# Reshaping a nanobody against a MerR family regulator

An arginine projects from a helix of the target, a MerR HTH family regulatory protein from Bacteroidota. It offers the starting nanobody a charge to pair with, hydrogen bonding partners and a long side chain to lean on.

Target sequence: METNKMILVEQFCSNCDINFSFIEALNENGVIEIVVVEDKKYILNEQLKTLERAIQFHYELNINIEGIDVIHNLLHQIDDLQEELRAANNKLKAFNIDE

Starting nanobody: QVQLQESGGGLVQAGGSLRLSCAASGTTSLIFEMGWYRQAPGKERELVAGITKLGFTKYADSVKSRFTISRDNAKNTVYLQMNSLKPEDTAVYYCAAEDLLLPGYYYWGQGTQVTVSS

In silico complex, binder last:
């Protein structure tokens, strides 16, 4: 189990020239989760791509935190609809098989 | 729509070096991660290396320390420096770009042949 891979937020922000307050805003809106260990803030490696996408939205496309939150919710809605479509298609295939 | 154009493939002797390039065009604001995959005859396509716009890299174990991926964000171009090439590196190398909005959705180039002779 490779579960000990975390990124110190302070170091990440310094290395990537990212405002710490932006990372905190993402956490407050539920886009990413910050884990606190011994008074230091970390992000799990599995969240790194989600964080990097949000950074690209903000710094390259000039989307503010409110816009990123909307995008995040829309992507969840798309995932939900795709799951409903898959379930409906499976039911349709079941009828064709049972005809 | 995103188009990817590879270049730099060819024939090289074992121990030699090649540098692959992949330039992206079209709606390049939709590109998140770029990278290289390869497919040898009779084998499945496999990841070689990937890089994000922030410069985070990943490598297949078989090429680690021999290959270096880099990216020029201003040119929307990714490079693969391949050193100490071996005959088992022979494959078609494909450039790939992951969509910013649709995780897991990839754009693909047409591929460039790399042949490493003994």
């Amino acid at each position: 189990m490779e579960t000990n891979k975390m990124i110190l937020v302070e170091q990440f922000c310094s290395n990537c020239d990212i405002n710490f307050s932006f990372i905190e805003a993402l956490n407050e809106n539920g886009v990413i989760e910050i884990v606190v260990v011994e008074d230091k803030k970390y992000i799990l490696n599995e969240q790194l791509k989600t964080l990097e996408r949000a950074i690209q939205f903000h710094y390259e496309l000039n989307i503010n935190i409110e816009g990123i939150d909307v995008i995040h919710n829309l992507l969840h809605q798309i995932d939900d609809l795709q799951e409903e479509l898959r379930a409906a298609n499976n039911k349709l295939k079941a009828f064709n098989i049972d005809e | 729509q995103v188009q990817l154009q590879e270049s730099g493939g060819g024939l090289v002797q074992a121990g030699g070096s090649l540098r692959l390039s992949c330039a992206a065009s079209g709606t390049t604001s939709l590109i998140f991660e770029m990278g290289w995959y390869r497919q040898a005859p009779g084998k499945e396509r496999e990841l070689v290396a990937g890089i994000t716009k922030l410069g985070f890299t990943k490598y297949a174990d078989s090429v680690k320390s021999r290959f270096t991926i880099s990216r020029d964000n201003a040119k929307n171009t990714v490079y693969l420096q391949m050193n100490s090439l071996k005959p088992e590196d022979t494959a078609v190398y494909y450039c790939a770009a992951e969509d910013l909005l649709l995780p897991g959705y990839y754009y693909w180039g047409q591929g460039t042949q790399v042949t490493v002779s003994s």

All structures and binding outcomes described here come from computation, not measurement. Numbering runs sequentially along each chain, without an antibody scheme. Each mutant is built from and compared with the baseline, the best design so far.

## I31D and L100M

Binder Ile31, in CDR1, makes a backbone hydrogen bond with target Gln56. Leu100, in CDR3, makes one with the central arginine, target Arg53, and rests against Arg53, Gln56 and Phe57. The mutant is predicted to bind more weakly and is set aside. Its modelled position is uncertain, so contacts cannot explain the loss.

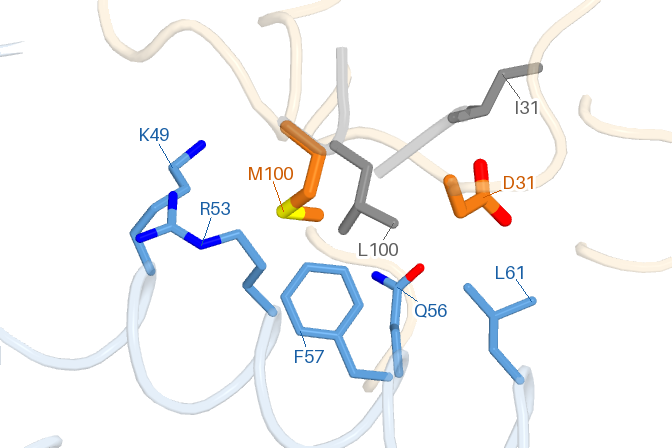
I31D and L100M near target Arg53, Gln56 and Phe57, with old side chains gray, new ones orange and target residues blue. These views use one predicted model apiece and draw its polar contacts as dashes; the text goes by what most predictions agree on, which may be fewer bonds.

## L100P and L101P

Both binder leucines lie against target Phe57, and Leu100 also meets Arg53 and Gln56. With prolines there, predicted affinity is far lower. No reliable binding mode emerges. Proline restricts the backbone and lacks an amide hydrogen, so a consecutive pair may distort CDR3.

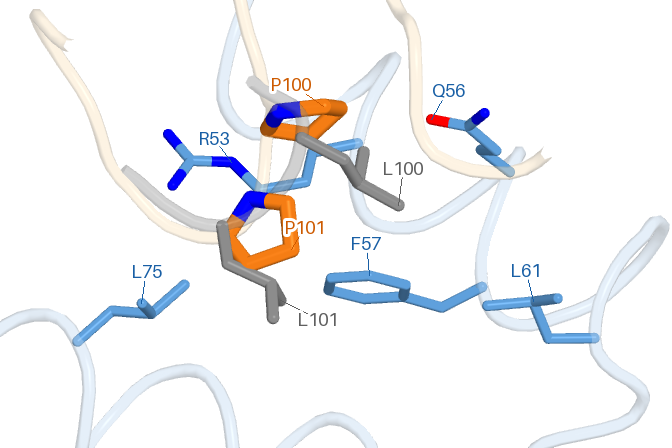
L100P and L101P beside target Arg53, Gln56 and Phe57.

## L54H and F56L

In CDR2, Leu54 contacts target Glu52 and Ile55, while binder Phe56 covers target Phe12, Cys16, Leu48 and Glu52. The pair is predicted to be deleterious. His54 keeps its predecessor's partners, but Leu56 misses Phe12 and Cys16. Poorer coverage of this hydrophobic patch is a plausible cause, although the histidine may contribute.

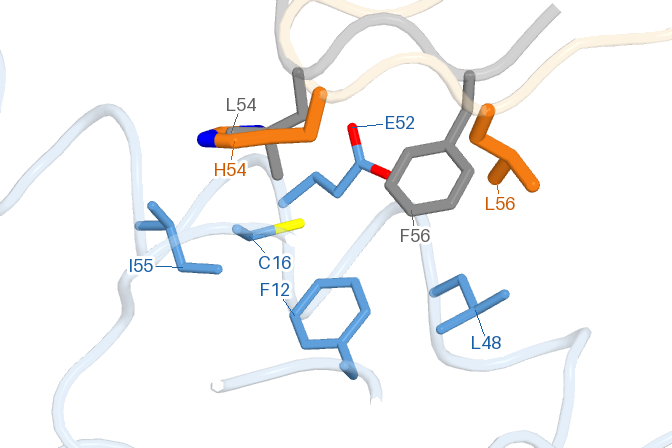
L54H and F56L with target Phe12, Cys16, Leu48, Glu52 and Ile55.

## L100V

Binder Leu100 sits against target Arg53, Gln56 and Phe57. Shortening it to valine is predicted to be neutral, and the baseline stands. Valine preserves this packing and the backbone hydrogen bond, with some contacts shifting elsewhere, so a smaller hydrophobic residue appears sufficient.

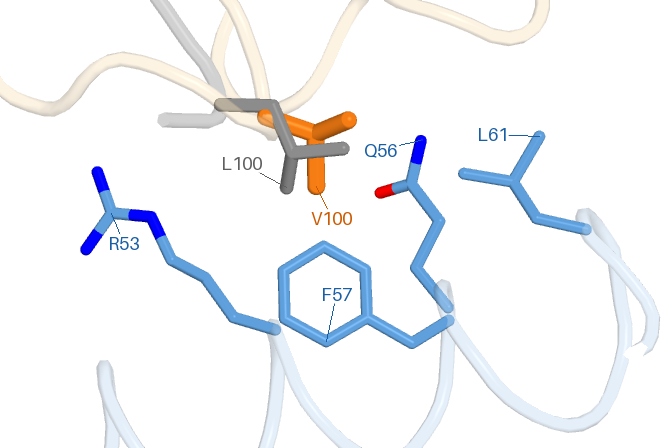
L100V among target Arg53, Gln56, Phe57 and Leu61.

## L101T

Binder Leu101 leans on target Phe57. Predicted affinity is about the same with threonine, which is not adopted. Thr101 only grazes target Arg53, Phe57 and Leu75, suggesting that close packing from this position is dispensable.

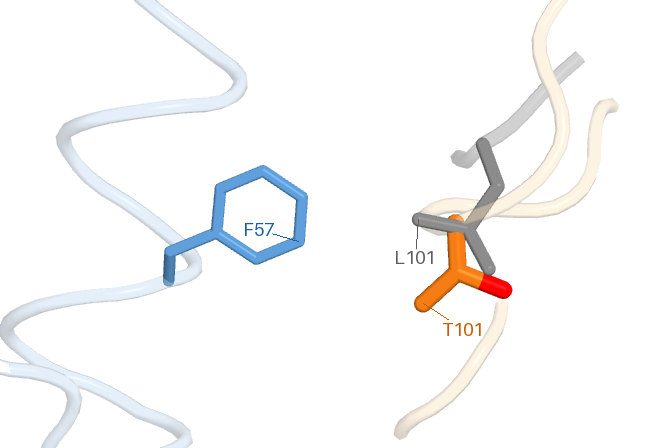
L101T next to target Phe57.

## S29R and T52R

Binder Ser29 brushes target Gln56 and Leu61, while Thr52 lies against target Glu52 and hydrogen bonds to it. The mutant is predicted to bind more tightly and becomes the baseline.

Arg29 makes a backbone hydrogen bond with Gln56 and rests on Leu61. Binder Arg52 forms a salt bridge with Glu52, though it also presses against the positively charged target Lys49, which loses its bridge to binder Glu33. The new interactions presumably outweigh those costs, but neither arginine can be credited separately here.

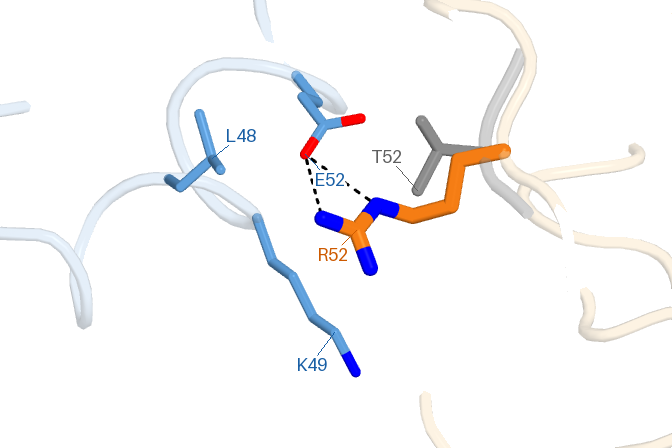
T52R beside target Leu48, Lys49 and Glu52.

## L30I and F56K

Binder Leu30 skims target Leu61, and Phe56 now covers target Phe12, Leu48 and Glu52. This mutant is expected to be a weaker binder. Ile30 has no lasting contact, and Lys56 retains only Leu48. A flexible, charged chain is probably a poor substitute for a ring on this largely nonpolar patch, though its effect is not isolated.

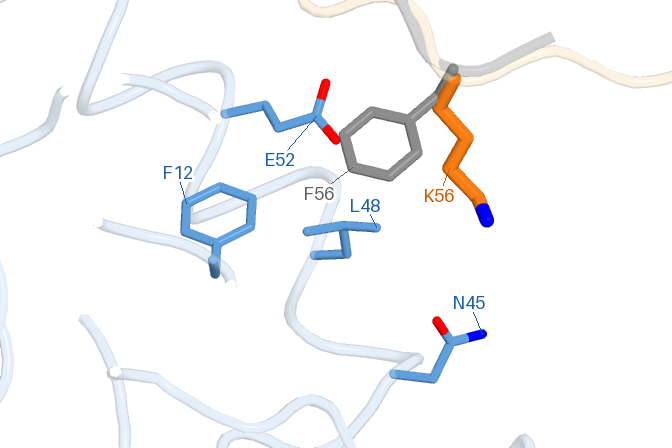
F56K with target Phe12, Asn45, Leu48 and Glu52.

## L100V alongside Arg29 and Arg52

In this baseline, binder Leu100 reaches target Leu61 as well as Arg53, Gln56 and Phe57. Valine again leaves predicted affinity essentially unchanged, so leucine stays. Val100 gives up only Leu61, a contact that seems to matter little at this position.

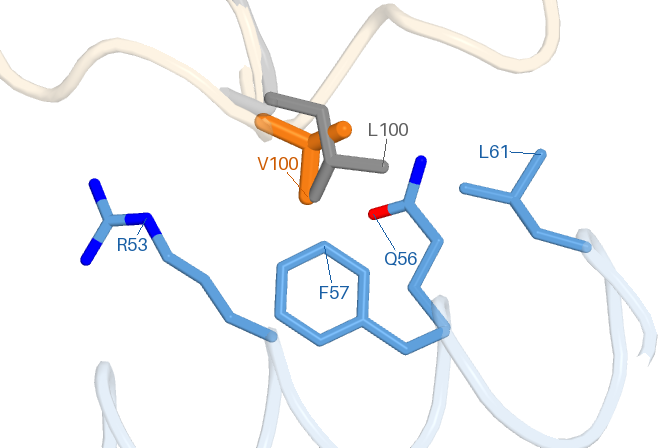
L100V facing target Arg53, Gln56, Phe57 and Leu61.

## L100D

Aspartate replaces the same leucine, which spans target Arg53, Gln56, Phe57 and Leu61. The replacement is predicted to be strongly deleterious. The complex cannot be modelled with confidence. Although Arg53 offers an opposite charge, stripping water from a carboxylate beside Phe57 and Leu61 may cost more than pairing could repay.

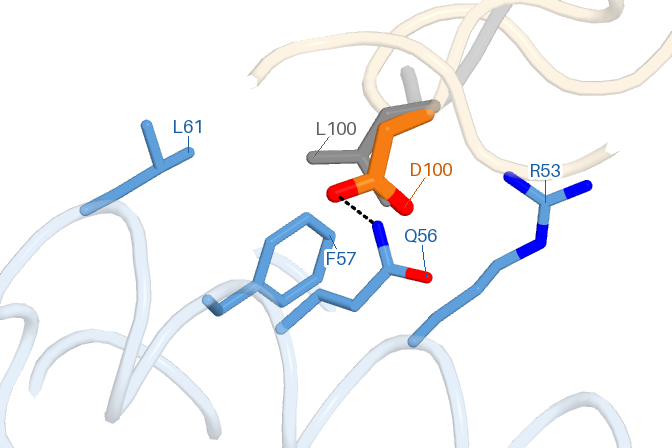
L100D near target Arg53, Gln56, Phe57 and Leu61.

## K53R, K58T and L100V

Binder Lys53 lies along target Gln56 and Glu60, forming a salt bridge with the latter. Binder Lys58 sits near target Lys49, and Leu100 occupies its patch around target Phe57. Predicted affinity is higher, and all three replacements enter the baseline.

The binder's new Arg53 keeps the lysine's interactions, Thr58 makes no persistent contact, and Val100 again releases target Leu61. Since valine alone is predicted to be neutral, the gain probably comes from CDR2: less repulsion from Lys49, better pairing with Glu60, or both.

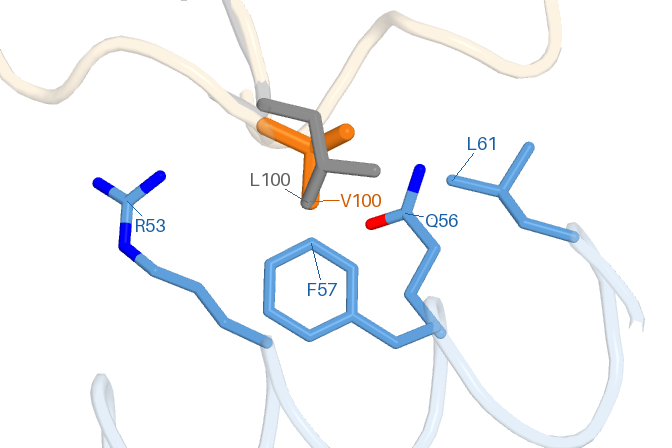
L100V shown with target Arg53, Gln56, Phe57 and Leu61.

## F32R and L54N

Binder Phe32 nestles among target Lys49, Glu52 and Arg53, and binder Leu54 also touches Glu52. The mutant is predicted to bind far more weakly. It has no dependable placement on the target. An arginine between Lys49 and Arg53 could be repelled, and losing the leucine may add to the cost.

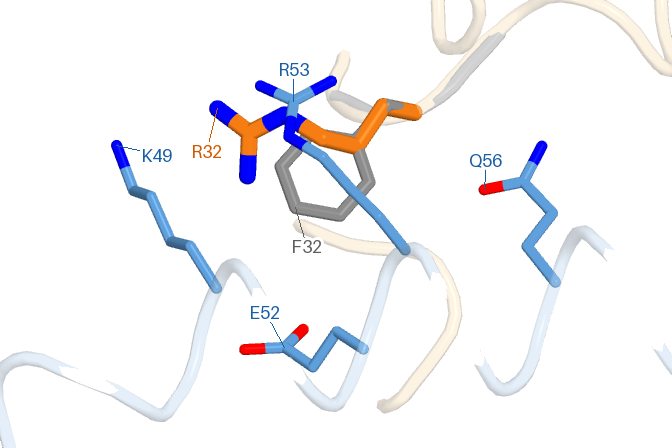
F32R, overlaid on the earlier design's pose, with target Lys49, Glu52, Arg53 and Gln56.

## F56V, V100I and L101D

Binder Phe56 contacts target Phe12, Leu48 and Glu52, while Val100 and Leu101 share target Phe57. Together the replacements are predicted to be deleterious. Val56 scarcely reaches Glu52, and Asp101 finds no stable partner. Ile100 keeps valine's packing but lacks its backbone hydrogen bond to target Arg53. Any of these losses could matter.

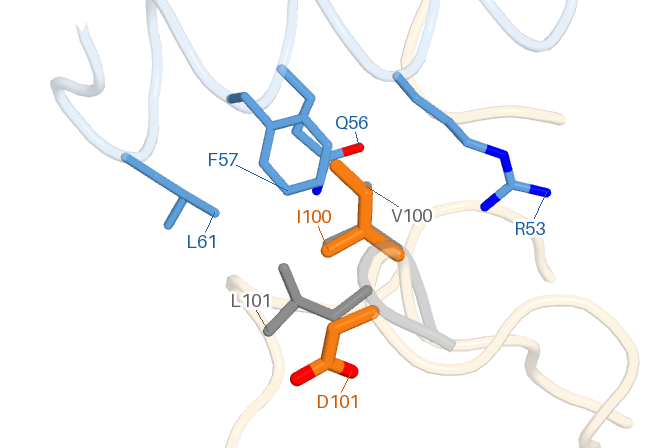
V100I and L101D beside target Arg53, Gln56, Phe57 and Leu61.

## F32Q

This time binder Phe32 changes alone, in its niche among target Lys49, Glu52 and Arg53. The mutant is expected to be a much weaker binder. Gln32 makes only glancing contacts, and target Arg53 loses both its salt bridge with binder Glu98, which switches to Lys49, and its packing with binder Pro103. The ring probably fits the hydrocarbon stems of these charged residues and helps position Arg53 for CDR3.

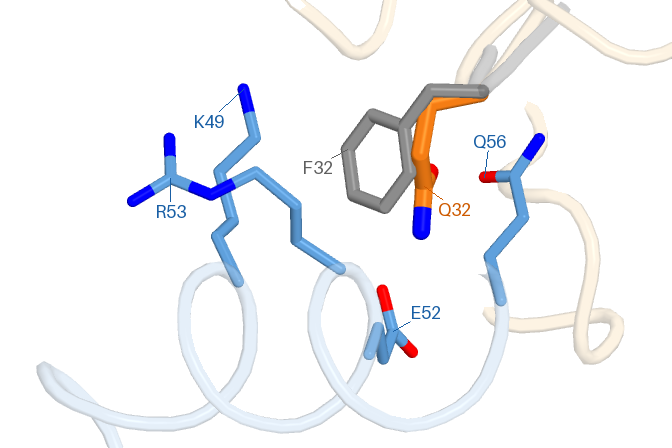
F32Q among target Lys49, Glu52, Arg53 and Gln56.

## L30T and V100R

Binder Leu30 lightly touches target Gln56, and Val100 rests on target Arg53, Gln56 and Phe57. Predicted affinity is far lower for this pair. No trustworthy pose is available to explain it. Arg100 would bring positive charge beside target Arg53, and L100D already suggests that charge suits this spot poorly, but Thr30 may share responsibility.

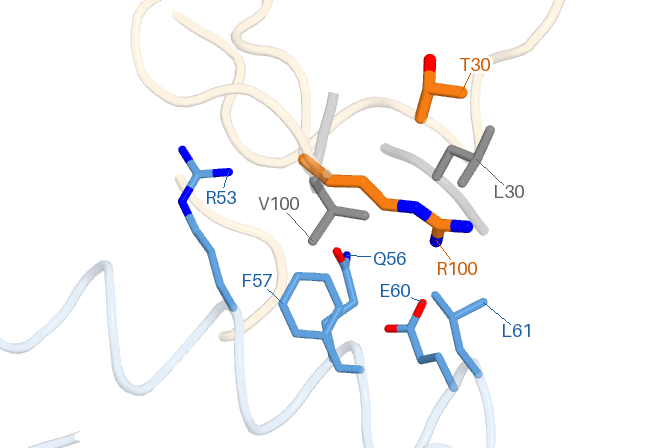
V100R and L30T with target Arg53, Gln56, Phe57, Glu60 and Leu61.

## L101R

Arginine takes the place of binder Leu101, which lies against target Phe57. The replacement is predicted to be beneficial and is carried forward. Arg101 only brushes target Phe57 and Leu75, while binder Pro103 gains packing against Leu75. A small adjustment of the loop may help, but the arginine's own contacts do not explain the gain.

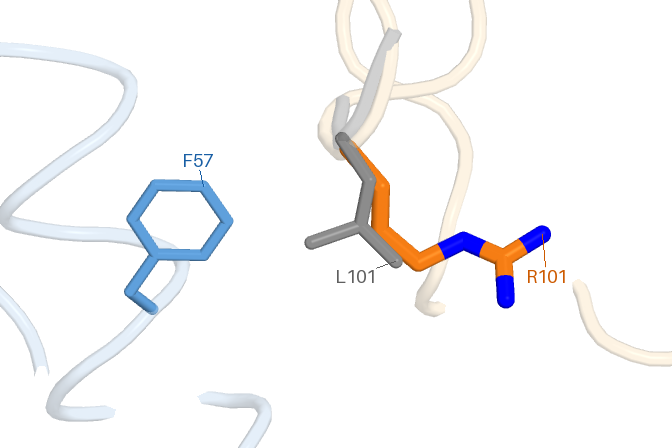
L101R beside target Phe57.

## R52H

Binder Arg52 runs along target Lys49 and Glu52 and forms a salt bridge with the glutamate. With histidine, the nanobody is predicted to bind much more weakly. His52 touches target Leu48 and Glu52 and hydrogen bonds to the latter, while binder Phe56 loses contact with Glu52. Binder Glu33 regains its bridge to Lys49, yet this does not compensate, suggesting that arginine's reach and charge matter here.

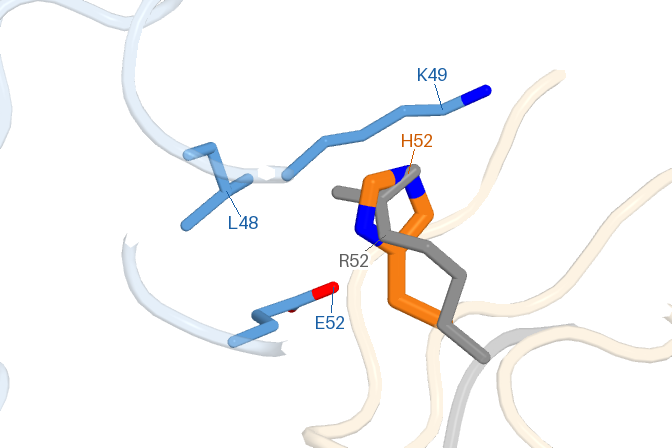
R52H near target Leu48, Lys49 and Glu52.

## L30W, R53S and P103Q

Binder Leu30 now rests on target Leu61, binder Arg53 pairs with target Glu60, and Pro103 lies against target Arg53 and Leu75. The combination is predicted to be strongly deleterious. Trp30 keeps Leu61, but Ser53 loses the salt bridge, and Gln103 merely grazes target Arg53 and Asp79. The lost bridge and proline packing are likely causes, though their shares are unknown.

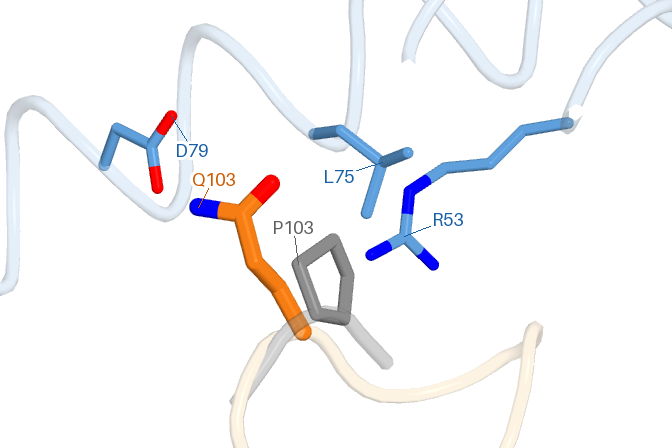
P103Q with target Arg53, Leu75 and Asp79.

## P103W

Binder Pro103, against target Arg53 and Leu75, is now replaced alone. Predicted affinity is lower, so proline remains. Trp103 keeps both partners and adds target Asp79, so its contacts do not account for the decline. Proline may hold the loop in a useful shape that neither tryptophan nor glutamine maintains.

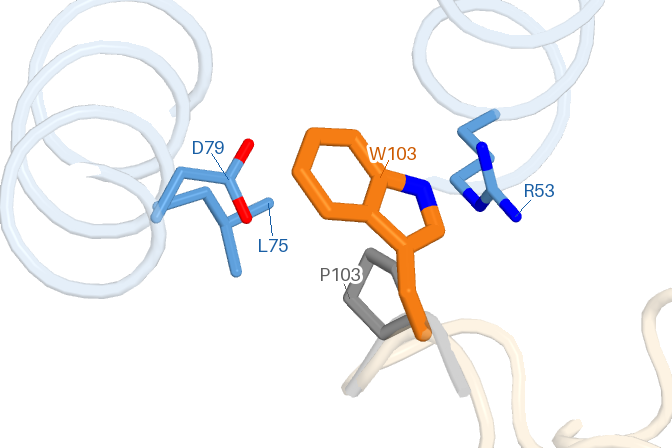
P103W beside target Arg53, Leu75 and Asp79.

## The final design: S29R, T52R, K53R, K58T, L100V and L101R

The best design overall carries these six replacements and is expected to be a much stronger binder than the starting nanobody. Its interface is modelled with confidence.

Final sequence: QVQLQESGGGLVQAGGSLRLSCAASGTTRLIFEMGWYRQAPGKERELVAGIRRLGFTTYADSVKSRFTISRDNAKNTVYLQMNSLKPEDTAVYYCAAEDVRLPGYYYWGQGTQVTVSS

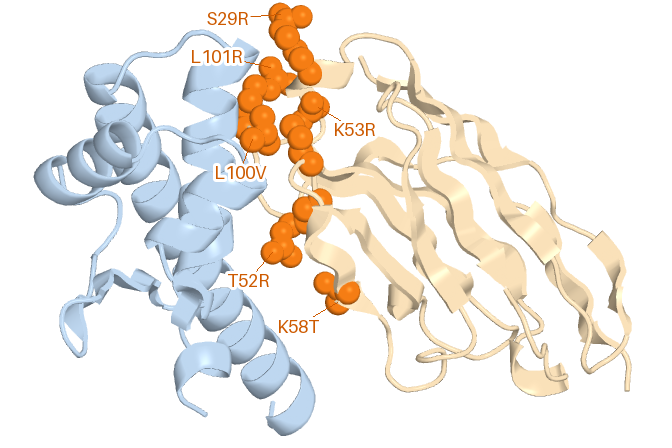
The whole final complex, with the target pale blue, the binder pale orange and side chains that differ from the start as orange spheres.

## What this target wants from a binder

The predictions favor arginines at binder positions 52 and 53, paired with target Glu52 and Glu60. They also favor phenylalanine at binder position 32, among the stems of target Lys49, Glu52 and Arg53, and probably at 56, over target Phe12 and Leu48.

In CDR3, the preferred pattern is leucine or valine at 100 against target Phe57, proline at 103, and Glu98 bridging to target Arg53. Position 101 needs no close packing and does best with arginine among the residues tried. Binder Arg29 and an uncharged residue at 58 accompany predicted gains, though only in combination with other replacements.

The predictions argue against charge at binder position 100, polar substitutes for Phe32, loss of the ring at 56, paired prolines at 100 and 101, and shorter residues that give up the CDR2 salt bridges.